Antibody Fv design against a DUF7674 domain-containing protein

The target was a DUF7674 domain-containing protein from Candidatus Methanoperedens nitroreducens.

Target sequence: MIYCEIVNILLGRFPHYLASSEIEHCDFDLPHVVYANFGRYFNRIVSEANNPISNPEIVEICKFLDEMAVSEDKNVVDLLGAGFFEAVISDKKPTVEKSLKTLNALLHEDAKRVLKQVAE

Starting Fv, numbered sequentially along each chain: VH: DVKLVESGGGLVKPGGSLKLSCAASGFTFSYYAMSWVRQTPEKRLEWVAIIFGDGDTKYYSDSVKGRFTISRDNAKNTLYLQMSSLKSEDTAMYYCTRQNIGRRISKGMDYWGQGTSVTVSS VL: DIQMTQSPASLSASVGETVTITCRASGNIENFLAWYQQKQGKSPQLLVYNASKLADGVPSRFSGSGSGTQYSLKINSLQPEDFGSYYCQHQGKFLSTFGGGTKLEIK

Structure prediction before any mutation:
Amino acid sequence: MIYCEIVNILLGRFPHYLASSEIEHCDFDLPHVVYANFGRYFNRIVSEANNPISNPEIVEICKFLDEMAVSEDKNVVDLLGAGFFEAVISDKKPTVEKSLKTLNALLHEDAKRVLKQVAE
Amino acid sequence: DVKLVESGGGLVKPGGSLKLSCAASGFTFSYYAMSWVRQTPEKRLEWVAIIFGDGDTKYYSDSVKGRFTISRDNAKNTLYLQMSSLKSEDTAMYYCTRQNIGRRISKGMDYWGQGTSVTVSS
Amino acid sequence: DIQMTQSPASLSASVGETVTITCRASGNIENFLAWYQQKQGKSPQLLVYNASKLADGVPSRFSGSGSGTQYSLKINSLQPEDFGSYYCQHQGKFLSTFGGGTKLEIK
Repeated sequence: MIYCEIVNILLGRFPHYLASSEIEHCDFDLPHVVYANFGRYFNRIVSEANNPISNPEIVEICKFLDEMAVSEDKNVVDLLGAGFFEAVISDKKPTVEKSLKTLNALLHEDAKRVLKQVAE
Repeated sequence: DVKLVESGGGLVKPGGSLKLSCAASGFTFSYYAMSWVRQTPEKRLEWVAIIFGDGDTKYYSDSVKGRFTISRDNAKNTLYLQMSSLKSEDTAMYYCTRQNIGRRISKGMDYWGQGTSVTVSS
Repeated sequence: DIQMTQSPASLSASVGETVTITCRASGNIENFLAWYQQKQGKSPQLLVYNASKLADGVPSRFSGSGSGTQYSLKINSLQPEDFGSYYCQHQGKFLSTFGGGTKLEIK
């Protein structure tokens, strides 16, 4: 997983995000903007889900975040924290609490470590 | 090395059916959207269909919509094209391509297979 | 739907000459344009992406340019291996459209 391909990989893997309102006017040349809006997309689908931890798309997103967390490309790991997780925690309190609960249930230790660094 | 290898082409009568396969290797298959592109006897390139890495999100050209079905098996690293109600204008070389979506590195179709030939003839 | 108009349909040139192939889009495609080269009996290969960026291993005698609705592929100092067919492609969000192609022949 390499930083220069990370936007393409995201949009190829998650077409529902590609079709969403969160990315509609996004500059795809700015990975941090794309991944920040993906964090807002994640918050929305978690808030709408009755049981987020059994939602297939939410589970697949968390697997993808785990793959980012173990990338040998440090810019990918930085993007996970400063792009995605930063956006997740920058929402309204009830939304953030539900998303953090979901992430803590589904992520492996490497991704949780990145999340803890951003939340502190 | 990225490799895409098509198979399943052949000669078929109008109204018939064929299923094409594309074996992929050398990359994480589920990360990428995949497309079929065909080249007519007149050497025109025509995009046929795309399927995203989720395996469920699909788009078709108007010329094949309702007759062709794109699918993939991410566990087997294989792309498929089920062709039905074939017409003479479907005669072409069919290529499997890896499709890029990202804007900054919008490489289009960066890898192509060798193609498999489909002839629809009475 | 975006339509791509590619010209010329065929072109004859000698080794060492410089040629230009053009592609016009029916609307602004924001540099989401690729060029493909196809040699006789081979599959197409990516040549240029994002309108002006060379794919890996492509000689610097190739260059892409343009913006908005008008795009060009320039080949400086033609070599024998450059003869074949060239296609432009617009990559939409979900759909793709190819130009009609240009056959580049010796002489």

All structures and binding effects described here were inferred by computation, not observed experimentally.

The first step paired heavy A33S in CDR-H1 with heavy G102N in CDR-H3, and was predicted to bind far worse than the starting design, which remained the reference. Heavy Ala33 had lain just within reach of target Gly12, and heavy Gly102 of target Asn8. The variant could not be placed reliably on the target. Both swaps added bulk, so crowding was plausible, but neither could be singled out.

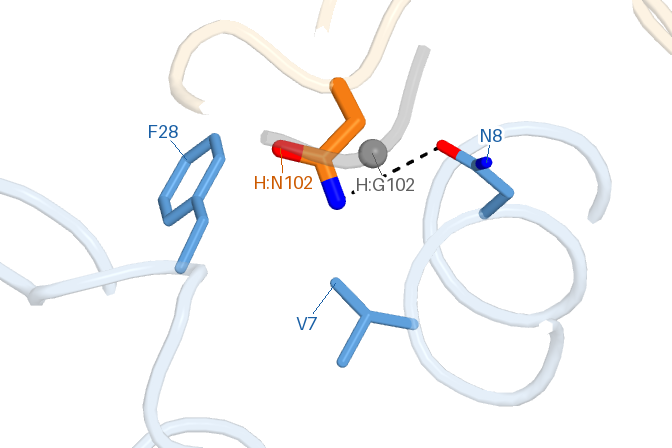
Heavy G102N near target Val7, Asn8 and Phe28, with the old side chain gray, the new one orange and the target's residues blue. These views use one predicted model apiece and draw its polar contacts as dashes; the discussion ignores those that don't recur across predictions.

Heavy G102R with heavy R103K, both in CDR-H3, was expected to be a much weaker binder. In the reference, heavy Arg103 rested against Phe28 in a target loop. Lysine kept its charge but lacked the flat guanidinium group, while arginine at 102 put a long, charged side chain where there had been none. With no dependable model of the complex, the two effects could not be separated.

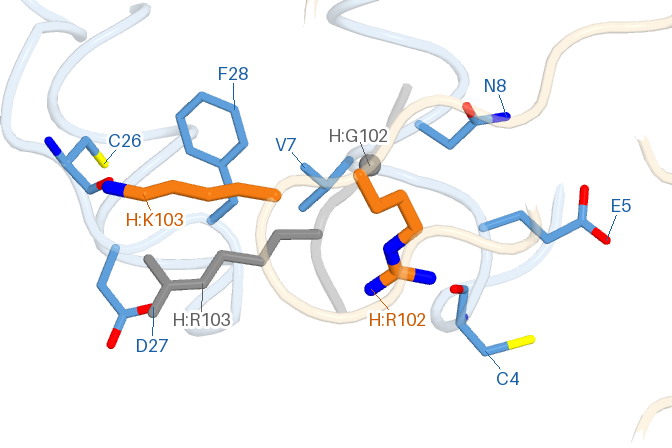
Heavy G102R and R103K, laid onto the earlier pose, near target Val7, Asn8 and Phe28.

Heavy I101A, alone, was computed to be highly unfavorable. This CDR-H3 isoleucine had hydrogen-bonded through its backbone to target Asn8 and set its side chain against target Leu11 and Leu18. The variant's position was uncertain, but alanine retains the same backbone groups, so the likelier loss was hydrophobic contact with the leucines.

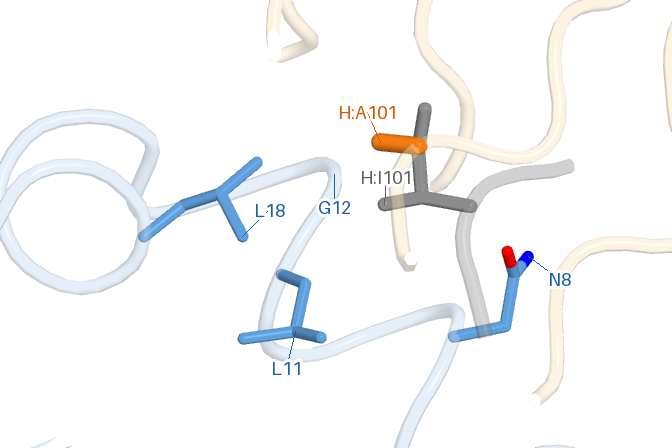
Heavy I101A with target Asn8, Leu11, Gly12 and Leu18.

The next step, heavy Y31K with heavy R103L, gave a far poorer predicted binder. Heavy Tyr31 in CDR-H1 had leaned on target Met1, Ile9 and Glu67 and hydrogen-bonded to that glutamate. Lysine might complement the acid but would offer no ring to the nonpolar residues, and leucine at 103 altered the residue facing target Phe28. No trustworthy arrangement emerged to show which mattered more.

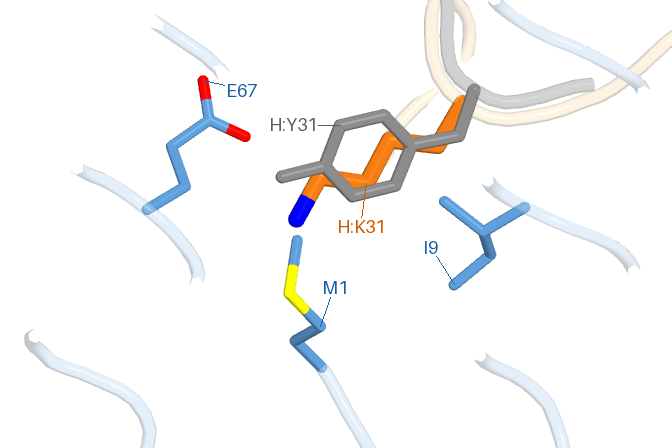
Heavy Y31K, laid onto the earlier pose, beside target Met1, Ile9 and Glu67.

Heavy G53S in CDR-H2 was predicted to be very harmful. The glycine had formed a main-chain hydrogen bond with the backbone of target Gly12, and the serine variant had no well-defined placement. Such a close approach to a helix may have left no room for a side chain, or required a backbone shape that favors glycine.

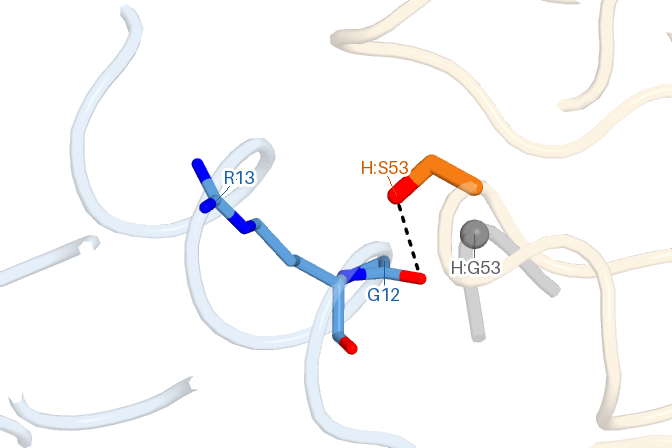
Heavy G53S next to target Gly12 and Arg13.

With heavy S30R in CDR-H1, the design was predicted to bind far better, and it became the reference. The serine had only grazed target Arg13, whereas the arginine formed a salt bridge with target Glu67. Heavy Tyr32 also gained contact with target Ile9, while heavy Tyr31 ceased to lean on Glu67 but kept its hydrogen bond. The gain probably came from a long, positive side chain reaching an acid that serine could not.

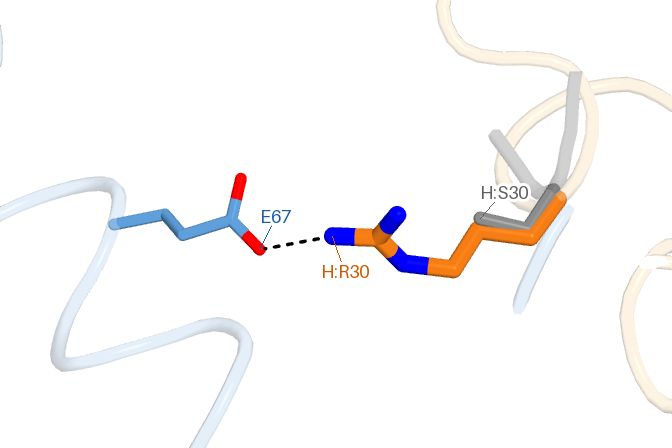
Heavy S30R and target Glu67.

Heavy A33N made a far poorer predicted binder than the new reference. The alanine's methyl group had sat close to target Gly12, and the variant could not be positioned with confidence. The larger, polar amide may not have fitted so near the target helix.

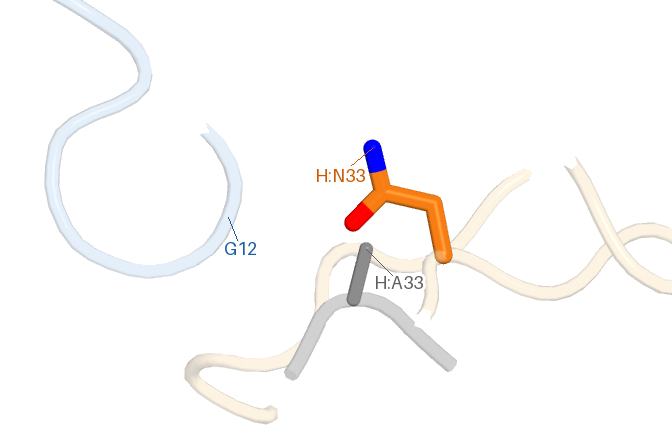
Heavy A33N facing target Gly12.

Heavy F52W in CDR-H2 was computed to be unfavorable. The phenylalanine had covered target Gly12, Pro15 and Leu18. Tryptophan kept these contacts and added a hydrogen bond to the backbone of target Leu11, but light Phe94 lost touch with target Ala19. The bigger ring may have shifted the neighboring light chain, at a cost the new bond did not repay.

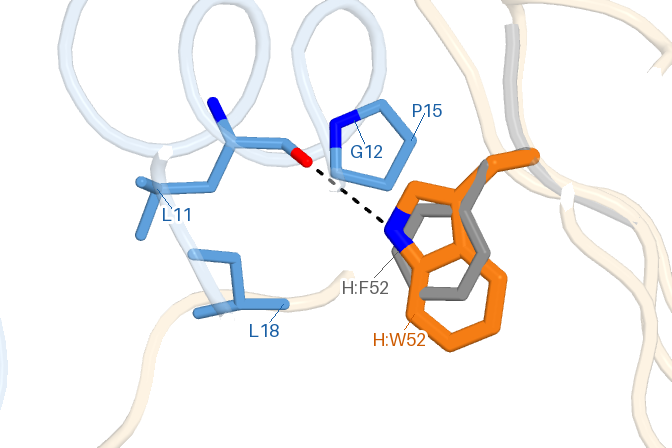
Heavy F52W among target Leu11, Gly12, Pro15 and Leu18.

A design carrying heavy A33L was expected to be a much weaker binder. No reliable complex was obtained once leucine replaced the alanine beside target Gly12. Since nonpolar leucine fared like polar asparagine, size seemed a better explanation than polarity.

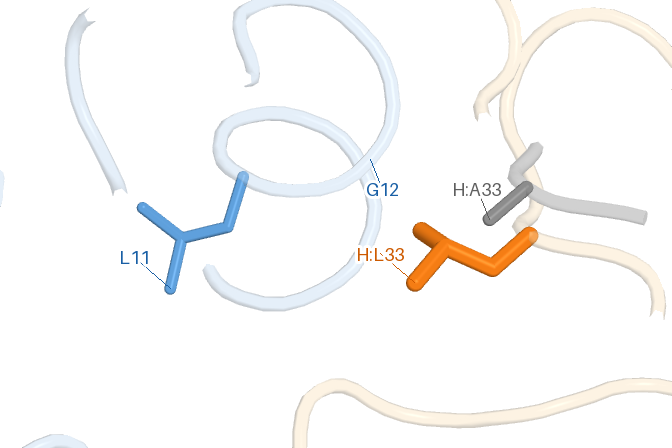
Heavy A33L near target Leu11 and Gly12.

Combining heavy D54Y in CDR-H2 with heavy I105V in CDR-H3 was predicted to be very harmful. In the reference, heavy Asp54 lay against target Pro15, and heavy Ile105 against target Val7 and Asp29. One swap exchanged a small acid for a large ring, and the other shortened a hydrophobic side chain. The variant's placement was too uncertain to attribute the result to either.

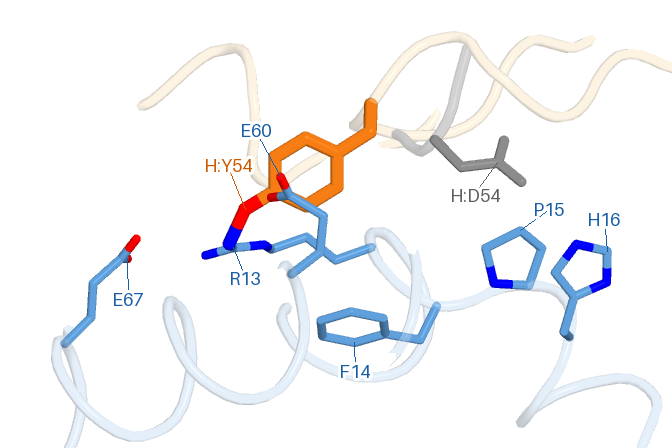
Heavy D54Y near target Arg13, Pro15 and His16.

Light K93W in CDR-L3 was predicted to bind worse. The lysine had both touched target Leu18 and hydrogen-bonded to its backbone. Tryptophan kept only the touch, and light Phe94 lost its contacts with target Leu18 and Ala19. The bulky ring apparently gave up a polar interaction while also displacing its aromatic neighbor.

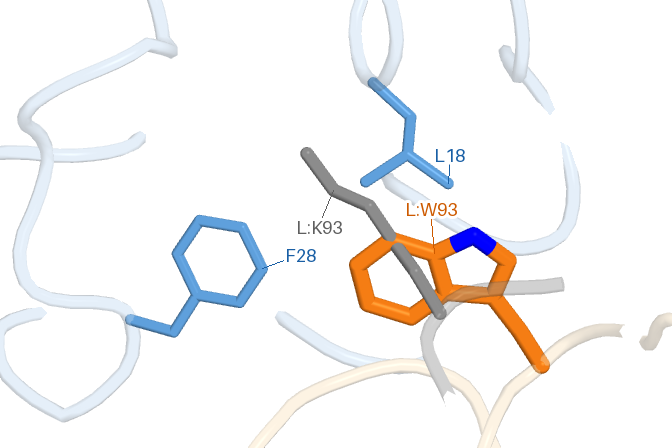
Light K93W with target Leu18 and Phe28, the old binder laid onto the new pose.

Heavy Q99P with heavy R104K, both in CDR-H3, yielded a better predicted binder, and both swaps entered the reference. Position 99 stayed in marginal contact with target Asn8. Heavy Arg104 had formed a salt bridge with target Asp27 and rested on target Asp29, whereas the lysine merely brushed Asp29. Heavy Asn100 lost its hydrogen bond to target Asn8 and heavy Ile105 its contact with Asp29, while heavy Tyr31 gained a backbone-to-backbone hydrogen bond with target Arg13. These contacts, mostly losses, did not readily explain the gain. Proline may have stiffened the loop, but neither swap was tested alone.

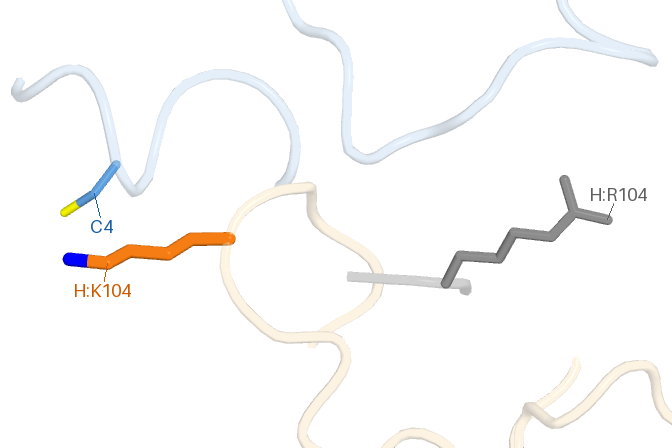
Heavy R104K and target Cys4, with the old binder laid onto the new pose.

Heavy A33Y was computed to be strongly unfavorable, and the reference was unchanged. Where alanine had just reached target Gly12, tyrosine gave no credible bound arrangement. This again suggested too little space for a larger side chain.

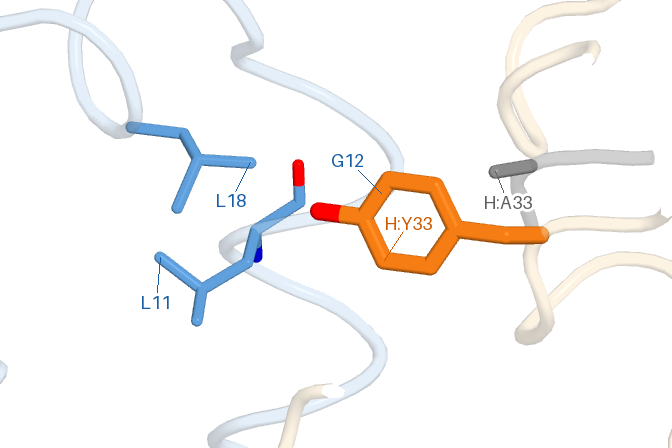
Heavy A33Y near target Leu11, Gly12 and Leu18.

Heavy R103P was predicted to be helpful and was carried into the reference. The arginine had lain along target Phe28 and Asp29, while the proline nestled against target Leu11, Ile23, Cys26 and Val34. New salt bridges joined heavy Arg98 to target Glu5 and heavy Lys107 to target Asp29, and heavy Tyr32 gained contact with target Asn8. The compact, rigid ring seemed to suit this nonpolar patch and to reseat CDR-H3. Lysine and leucine here had been tried only alongside other swaps, so their own effects remained unknown.

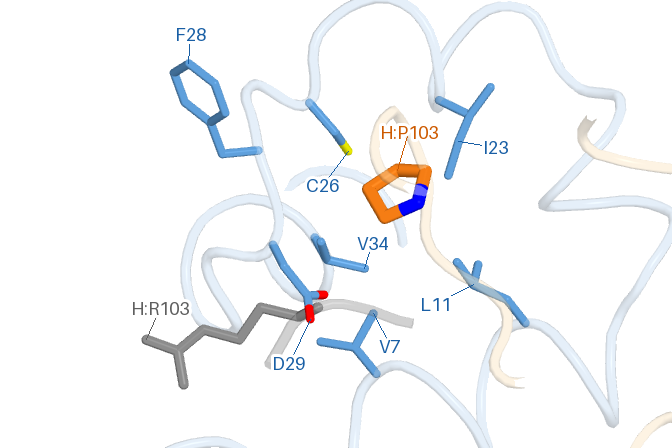
Heavy R103P with target Leu11, Ile23, Cys26, Phe28 and Val34, the old binder laid onto the new pose.

Heavy N100T together with heavy G102I in CDR-H3 was predicted to bind far worse. Threonine kept little of the asparagine's contact with target Asn8. Isoleucine reached target Val7, Leu11 and Phe28, where glycine had only skimmed target Leu11 and Leu18. However, heavy Pro103 lost target Leu11, heavy Tyr32 lost target Asn8, and the salt bridge from heavy Arg98 to target Glu5 disappeared. The pair appeared to undo much of the loop's new fit, though neither swap could be blamed individually.

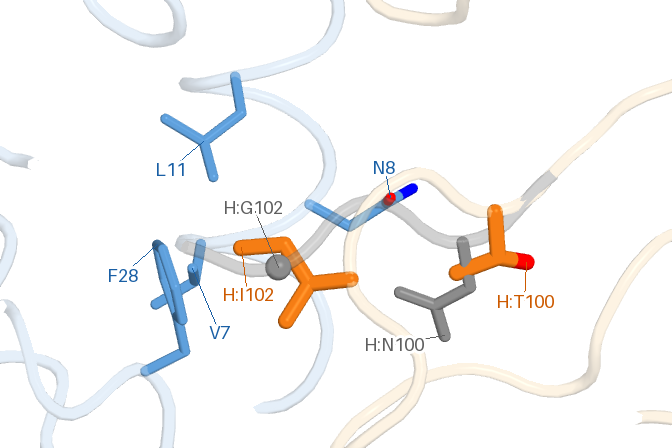
Heavy N100T and G102I with target Val7, Asn8, Leu11 and Phe28.

The best design overall carried heavy S30R, Q99P, R103P and R104K. It was expected to be a far stronger binder than the start, and its interface was modelled with confidence.

Final sequence: VH: DVKLVESGGGLVKPGGSLKLSCAASGFTFRYYAMSWVRQTPEKRLEWVAIIFGDGDTKYYSDSVKGRFTISRDNAKNTLYLQMSSLKSEDTAMYYCTRPNIGPKISKGMDYWGQGTSVTVSS VL: DIQMTQSPASLSASVGETVTITCRASGNIENFLAWYQQKQGKSPQLLVYNASKLADGVPSRFSGSGSGTQYSLKINSLQPEDFGSYYCQHQGKFLSTFGGGTKLEIK

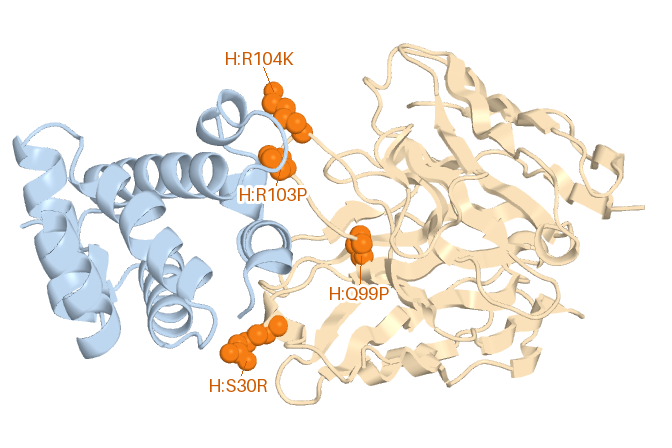
The whole final complex, with the target pale blue, the binder pale orange and side chains that differ from the start as orange spheres.

The predictions favored a close fit along the target's helical surface from Asn8 to Leu18. That meant a substantial hydrophobic side chain at heavy Ile101, phenylalanine over tryptophan at heavy 52, and very small residues at heavy Ala33 and Gly53 opposite target Gly12. Proline suited heavy 103, facing the nonpolar patch around target Leu11, Ile23 and Val34. Around this core, positive side chains met the target's acids: heavy Arg30 with Glu67, heavy Arg98 with Glu5 and heavy Lys107 with Asp29. Heavy Tyr31 and Tyr32 supplied both rings and hydrogen bonds, while light Lys93 and Phe94 covered the edge at target Leu18 and Ala19.

The predictions argued against trimming heavy Ile101, enlarging the residues opposite target Gly12, and placing tryptophan at heavy 52 or light 93. They also leaned toward keeping heavy Gly102, although it was only ever replaced in paired swaps. Added contacts were not favored when they came at the expense of neighboring ones.